Minibinder variants against the Trichonephila transposon Ty3-G Gag-Pol polyprotein

Target sequence, possibly a single domain: MNLNKVDKFNYLKAHLGGSALNTVEGFPISAKAYDEAVKLLKNRFANPEILIQAHMNKILSLQPLKNSNDLRSFRKFVDNCNVQLRSLNSLGVSSANYGKILCPMLLKLIPSDLLLDYNKLQQNGSGSDIQQLLSFLTQSLTARERTYSTNKSSFELCDRRQKTKSNFLREHRSYKQQTKKFSYCKRTTNRAC

Starting binder: NLFPFIIRALRVMMRTGYFSKSEIISLMEEQIEIYREAVEKGEESEERLEELIEFKEEYERSN

In silico complex, binder last:
């Protein structure tokens, strides 16, 4: 047995995921099988033209994001876009080459409140439009996710107290509001902690 | 080689119903200008530019 290739094959399988791992799942751990597994993976996954087409097809198949408050769908939309464009960039395909065509497509797929907010940011229109759009969507999503987490924790705490006391949630949010109001200095101190 | 991909994107726009014919033509014109500049710089072939222009003209003639 050639121990270098057997060790390489174990290392390879340990670092593969998804469809790549499935492609070689039935191969025995041997030097001959390693060579065939690498060849099969290269034929299926390392051909740049096939990979580029696959990533582009996934972008072209995106479904509209109907509601920016549906954070699950919003996260799925943004993550899919970012993965595909990052993969295209790693394959040597700059978004500048076709951002002029992809950016209008993506703008038709987002809800009007996000489109309005994006258009407010485009007053001078500098830089890559597709990259600016994705950065905007990522930042908007992240902010909404943080807001949801803060409100969910507040809501769960106040809901528990509402079960044992009267309904006054909005009047008693002062504990959270007081923390936010004064905590910018404290968060800076806590961050230094 | 991104040209076939640009054509495919335009065809998706035609099929989805999200874009008007005039919006799609405007996007084609923008792509044609990008390709003209690339041809002037020697980065793209005249044949590719002519293919894109013909694609737009065919679309303009269609319903």
């Amino acid at each position: 047995m050639n121990l270098n290739k057997v060790d390489k094959f174990n290392y390879l399988k340990a670092h593969l995921g998804g469809s790549a791992l499935n492609t070689v799942e039935g191969f025995p751990i041997s030097a001959k099988a390693y060579d065939e597994a690498v060849k099969l993976l290269k034929n299926r996954f390392a051909n740049p033209e096939i990979l580029i087409q696959a990533h582009m097809n996934k972008i072209l198949s995106l479904q509209p994001l109907k509601n920016s408050n549906d954070l699950r769908s919003f996260r799925k939309f943004v993550d899919n876009c970012n993965v595909q464009l990052r993969s295209l960039n790693s394959l040597g395909v700059s978004s500048a080459n076709y951002g002029k065509i992809l950016c209008p497509m993506l703008l038709k797929l987002i809800p009007s409140d996000l489109l309005l907010d994006y258009n407010k940011l485009q007053q001078n229109g500098s830089g890559s439009d597709i990259q600016q759009l994705l950065s905007f969507l990522t930042q908007s999503l992240t902010a909404r996710e943080r807001t949801y987490s803060t409100n969910k924790s507040s809501f769960e705490l106040c809901d528990r107290r509402q079960k044992t006391k009267s309904n006054f949630l909005r009047e008693h949010r002062s504990y959270k509001q007081q923390t936010k109001k004064f905590s910018y200095c404290k968060r800076t101190t806590n961050r230094a902690c | 080689n991104l040209f076939p991909f640009i054509i495919r994107a335009l065809r998706v726009m035609m099929r989805t119903g999200y874009f008007s014919k005039s919006e799609i033509i405007s996007l084609m014109e923008e792509q044609i200008e990008i390709y003209r500049e690339a041809v002037e710089k020697g980065e793209e072939s005249e044949e590719r530019l002519e293919e894109l222009i013909e694609f737009k003209e065919e679309y303009e003639r269609s319903n």

All structures and effects on binding described here are computed, not measured.

The first variant is L10V+L27F+Q31E. Binder L10, in helix 1, rests on target I101. In helix 2, L27 lies against target I101 and P104, and Q31 grazes K100 and I101. The starting design is predicted to be much the better binder and remains the baseline. The variant has no reliable pose, and any of its substitutions could be responsible.

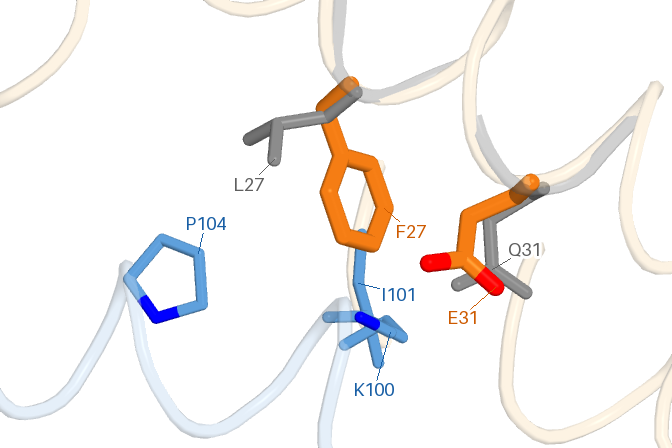
L27F and Q31E overlaid on the baseline pose near target K100, I101 and P104, with old side chains gray, new ones orange and target residues blue. Each close-up shows one of several predicted models, with close polar atoms joined by dashes; the text counts only contacts that most of the models share.

A9P replaces a helix 1 alanine in light contact with target L60, I101 and M105. It is predicted to destabilize the complex and is dropped. Proline packs against L60 and I101, but contacts with target V93 and K100 disappear, and binder F5 leaves L60. Lacking a backbone NH, proline probably distorts the helix.

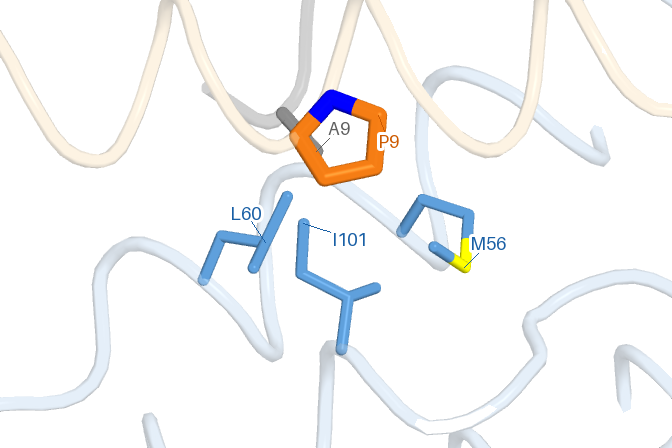
A9P near target M56, L60 and I101, with the earlier binder overlaid on the variant's pose.

F5L changes a helix 1 ring that sits on target M56 and L60. The model has the target held more weakly, so F5 stays. Leucine contacts target I52, Q53 and M56 instead, leaving L60 to binder A9. The larger ring seems to fill this hydrophobic site better.

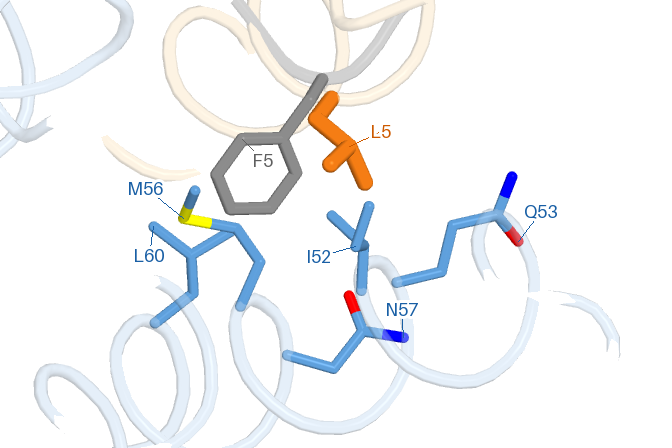
F5L with target I52, Q53, M56, N57 and L60.

M13E alters the helix 1 methionine lying across target I101 and M105. The baseline is expected to outperform this variant by far and is kept. No dependable pose emerges, plausibly because a charge is costly to bury against these nonpolar side chains.

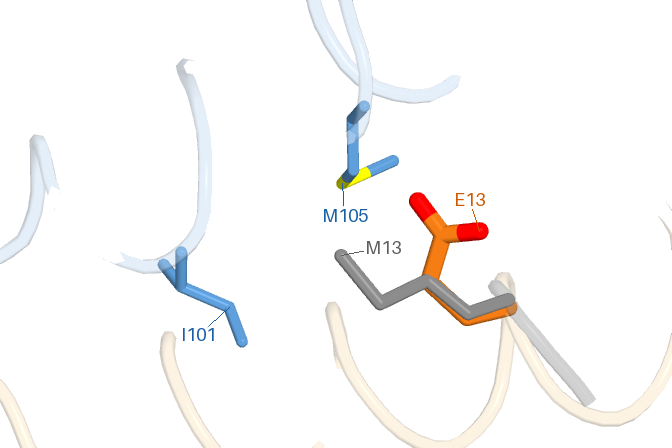
M13E overlaid on the baseline pose beside target I101 and M105.

Q31N shortens the binder glutamine that brushes target K100 and I101. The computed complex is less stable, and Q31 stays. Asparagine retains only a faint contact with I101. So small a change explains little, though asparagine's lower helix propensity may contribute.

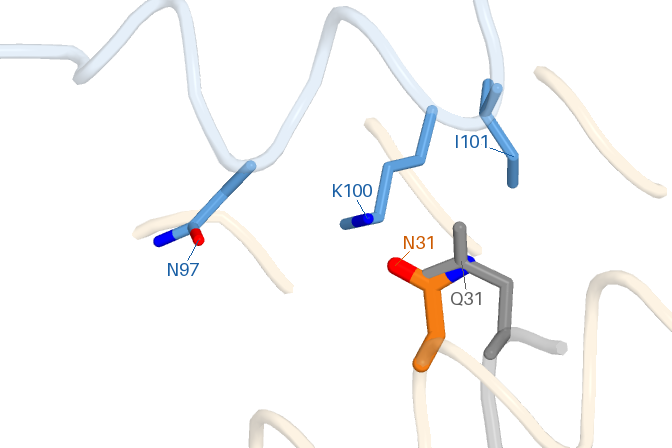
Q31N with target N97, K100 and I101.

Y18R falls in the loop after helix 1, where tyrosine packs against target K108 and L109. With it, the target is predicted to be held more tightly, and this variant becomes the baseline. Arginine keeps both contacts, presumably through its aliphatic stem, while binder L2 loses target V93. The contacts do not explain the gain.

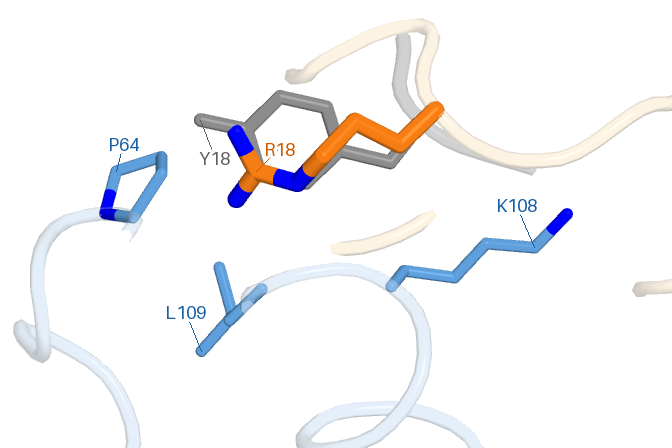
Y18R with target P64, K108 and L109.

E30N+Q31K+I34R changes one face of helix 2. Binder E30 skims target K100, Q31 skims K100 and I101, and I34 packs against K100. The baseline remains the better binder by a wide predicted margin. Binder K31 hydrogen-bonds to the target N97 backbone, but R34 finds no lasting partner, and F5 and L10 both leave target I101. Removing an acid and adding positive charges near K100 may be unfavorable.

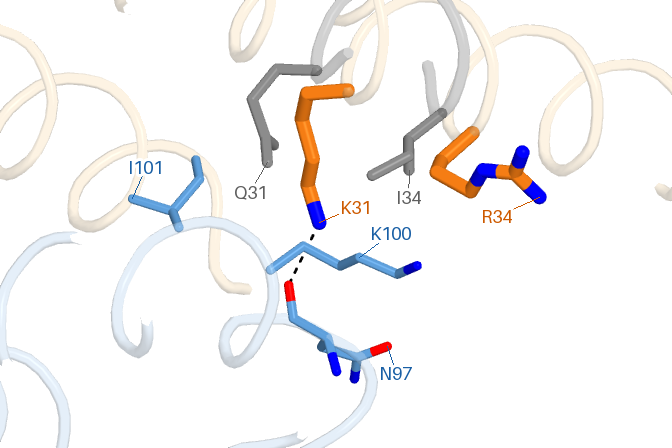
Q31K and I34R with target N97, K100 and I101.

L2Q+E23Q+L27D involves both helices. Binder L2 nestles against target M56, N97 and Y98, E23 forms a salt bridge with K108, and L27 covers P104. The combination is predicted to destabilize the complex severely and is discarded. Its pose is uncertain. Losing hydrophobic side chains and a charge pair could all contribute.

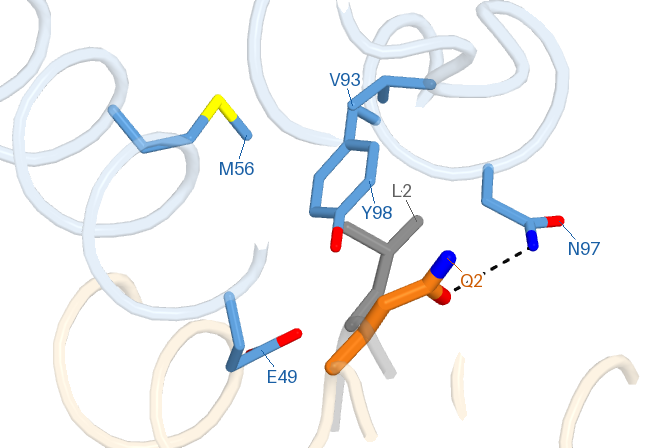
L2Q with target E49, M56, V93, N97 and Y98.

E33S replaces a helix 2 glutamate with no persistent target contact. The target is expected to be held about equally tightly, and the baseline stands. Serine also makes no contact, which probably explains the tolerance.

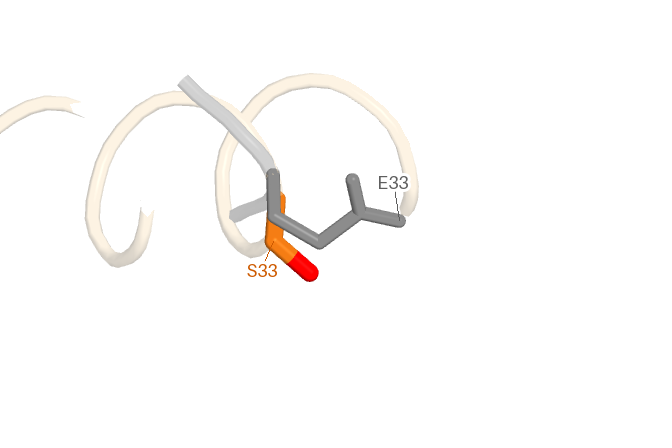
E33S, with no target residue close enough to draw.

V12Q changes a helix 1 valine that lightly touches target L60 and M105. The variant roughly matches the baseline in predicted binding and is not adopted. Glutamine packs against L60 and hydrogen-bonds to its backbone, but binder R18 leaves target L109 and F19 leaves M105. These gains and losses may cancel.

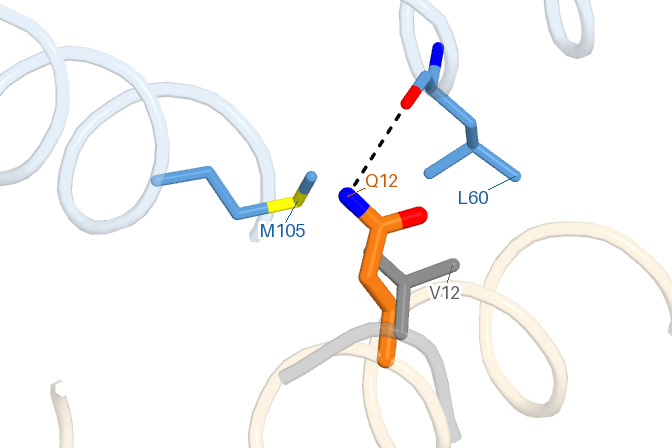
V12Q with target L60 and M105.

L2I+E30Y+Q31K alters binder L2, which contacts target M56, N97 and Y98, along with E30 near K100 and Q31 near K100 and I101. The modelled complex is much less stable, so the baseline stays. Binder I2 misses target Y98, Y30 packs against K100, and K31 touches I101 and bonds to the N97 backbone. Binder R18 gains a hydrogen bond to the target K108 backbone but loses L109, while F5 and M13 leave I101. The lost packing may outweigh the new bonds, though no single substitution can be blamed.

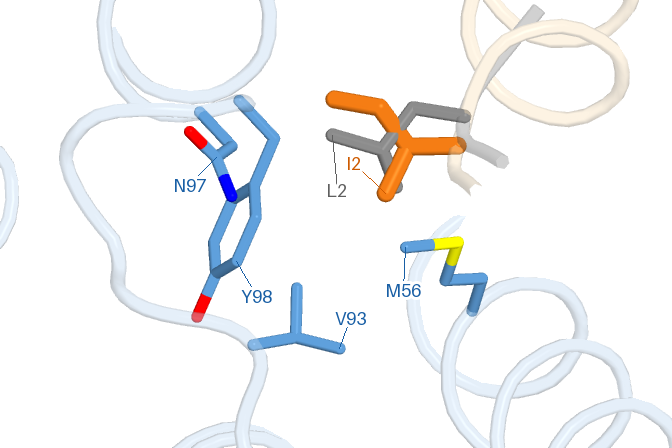
L2I with target M56, V93, N97 and Y98.

I6M+V12A+M13R lies within helix 1. Binder I6 has no regular contact, V12 grazes target L60 and M105, and M13 rests on I101 and M105. The target is predicted to be held far more weakly, and the variant is dropped. The binder shifts, with M6 on target I101, A12 on L60, and R13 against M105, bonding to its backbone. Binder F5 leaves L60, and R8 loses its hydrogen bond to target N57. As with M13E, a charge at position 13 may be the problem, although it is not isolated here.

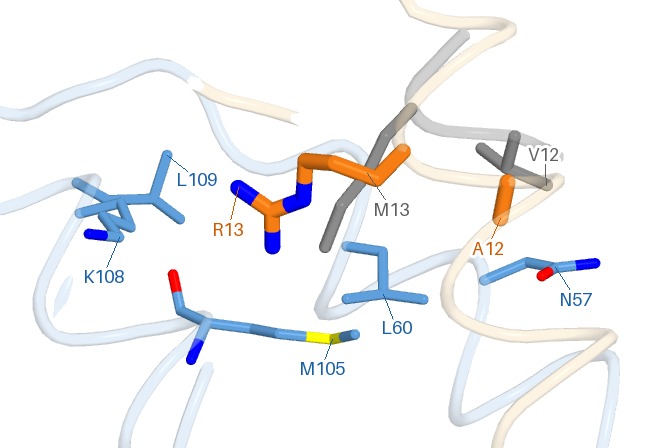
M13R and V12A near target N57, L60, M105, K108 and L109, with the earlier binder overlaid on the variant's pose.

L10A trims the binder leucine resting on target I101. The baseline is predicted to bind far better and is retained. Alanine makes no sustained contact, and binder R18 loses target L109. Leucine's reach seems important, which would also fit the earlier variant containing L10V.

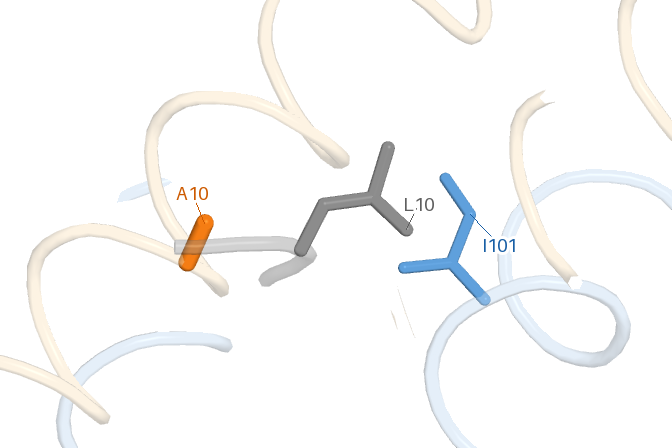
L10A beside target I101.

F5L returns, now with R18 in place and the binder's ring touching target M56, L60, Y98 and I101. It again destabilizes the computed complex and is left out. Leucine sits against target I52, Q53 and M56, and new packing by binder A9 on L60 and Q31 on I101 apparently cannot replace the ring.

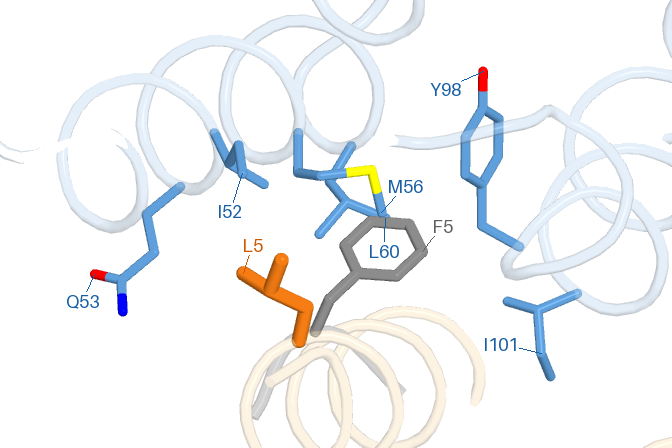
F5L with target I52, Q53, M56, L60, Y98 and I101.

N1S changes the binder's first residue, which just reaches target Q53. The predicted grip on the target is about the same, and the baseline stands. Serine brushes target E49 instead, suggesting that either contact is marginal.

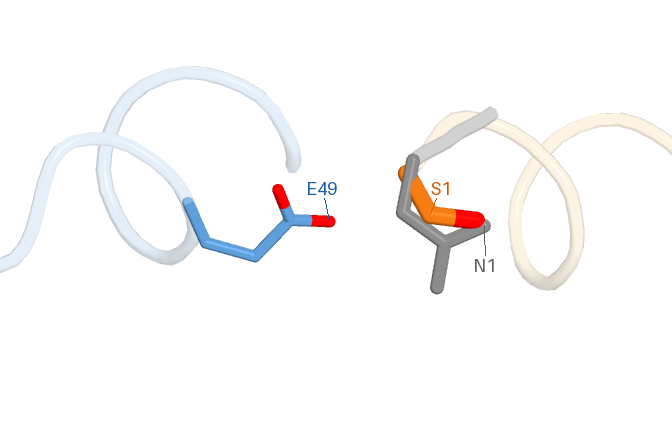
N1S beside target E49.

N1S+I7M+M13A combines that substitution with changes in helix 1, where I7 has no consistent target contact and M13 lies on target I101 and M105. This variant is predicted to outperform the baseline and replaces it. Binder S1 grazes target E49, M7 stays clear, and A13 only skims M105. Binder L2 gains target V93, A9 gains L60 and V12 gains M105, while F5 loses I101. A smaller residue 13 may let the helix settle closer. N1S alone makes little difference, but I7M and M13A cannot be separated.

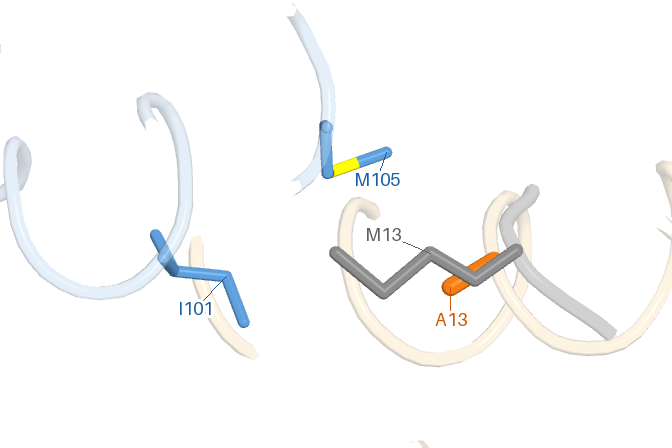
M13A with target I101 and M105.

The best design carries N1S+I7M+M13A+Y18R. It has a confidently modelled interface and is predicted to bind far better than the starting design.

Final binder: SLFPFIMRALRVAMRTGRFSKSEIISLMEEQIEIYREAVEKGEESEERLEELIEFKEEYERSN

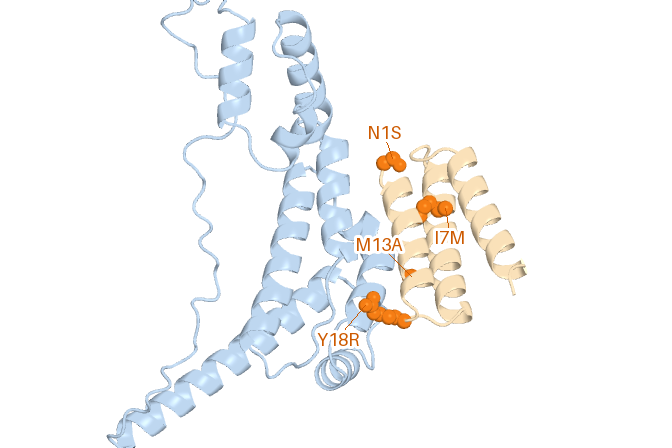
The whole final complex, with the target pale blue, the binder pale orange and side chains differing from the start as orange spheres.

The predictions favor a nonpolar helix 1 face over target M56, L60, Y98, I101 and M105. The clearest preferences are phenylalanine over leucine at binder position 5, and leucine over alanine at 10. The best design also packs L2, I6, A9 and V12 against the target and keeps alanine at 13, while R8 hydrogen-bonds to target N57. In the loop, arginine is favored over tyrosine at 18, against target K108 and L109, with binder F19 covering P104, M105 and K108.

On helix 2, binder E23 and E30 pair with target K108 and K100, while L27 and I34 supply hydrophobic packing, though none of these is tested alone. Glutamine is preferred to asparagine at 31, and positions 1, 12 and 33 tolerate the polar replacements tried. The predictions argue against proline at 9, charge at 13, and combinations that strip acidic and hydrophobic side chains from helix 2.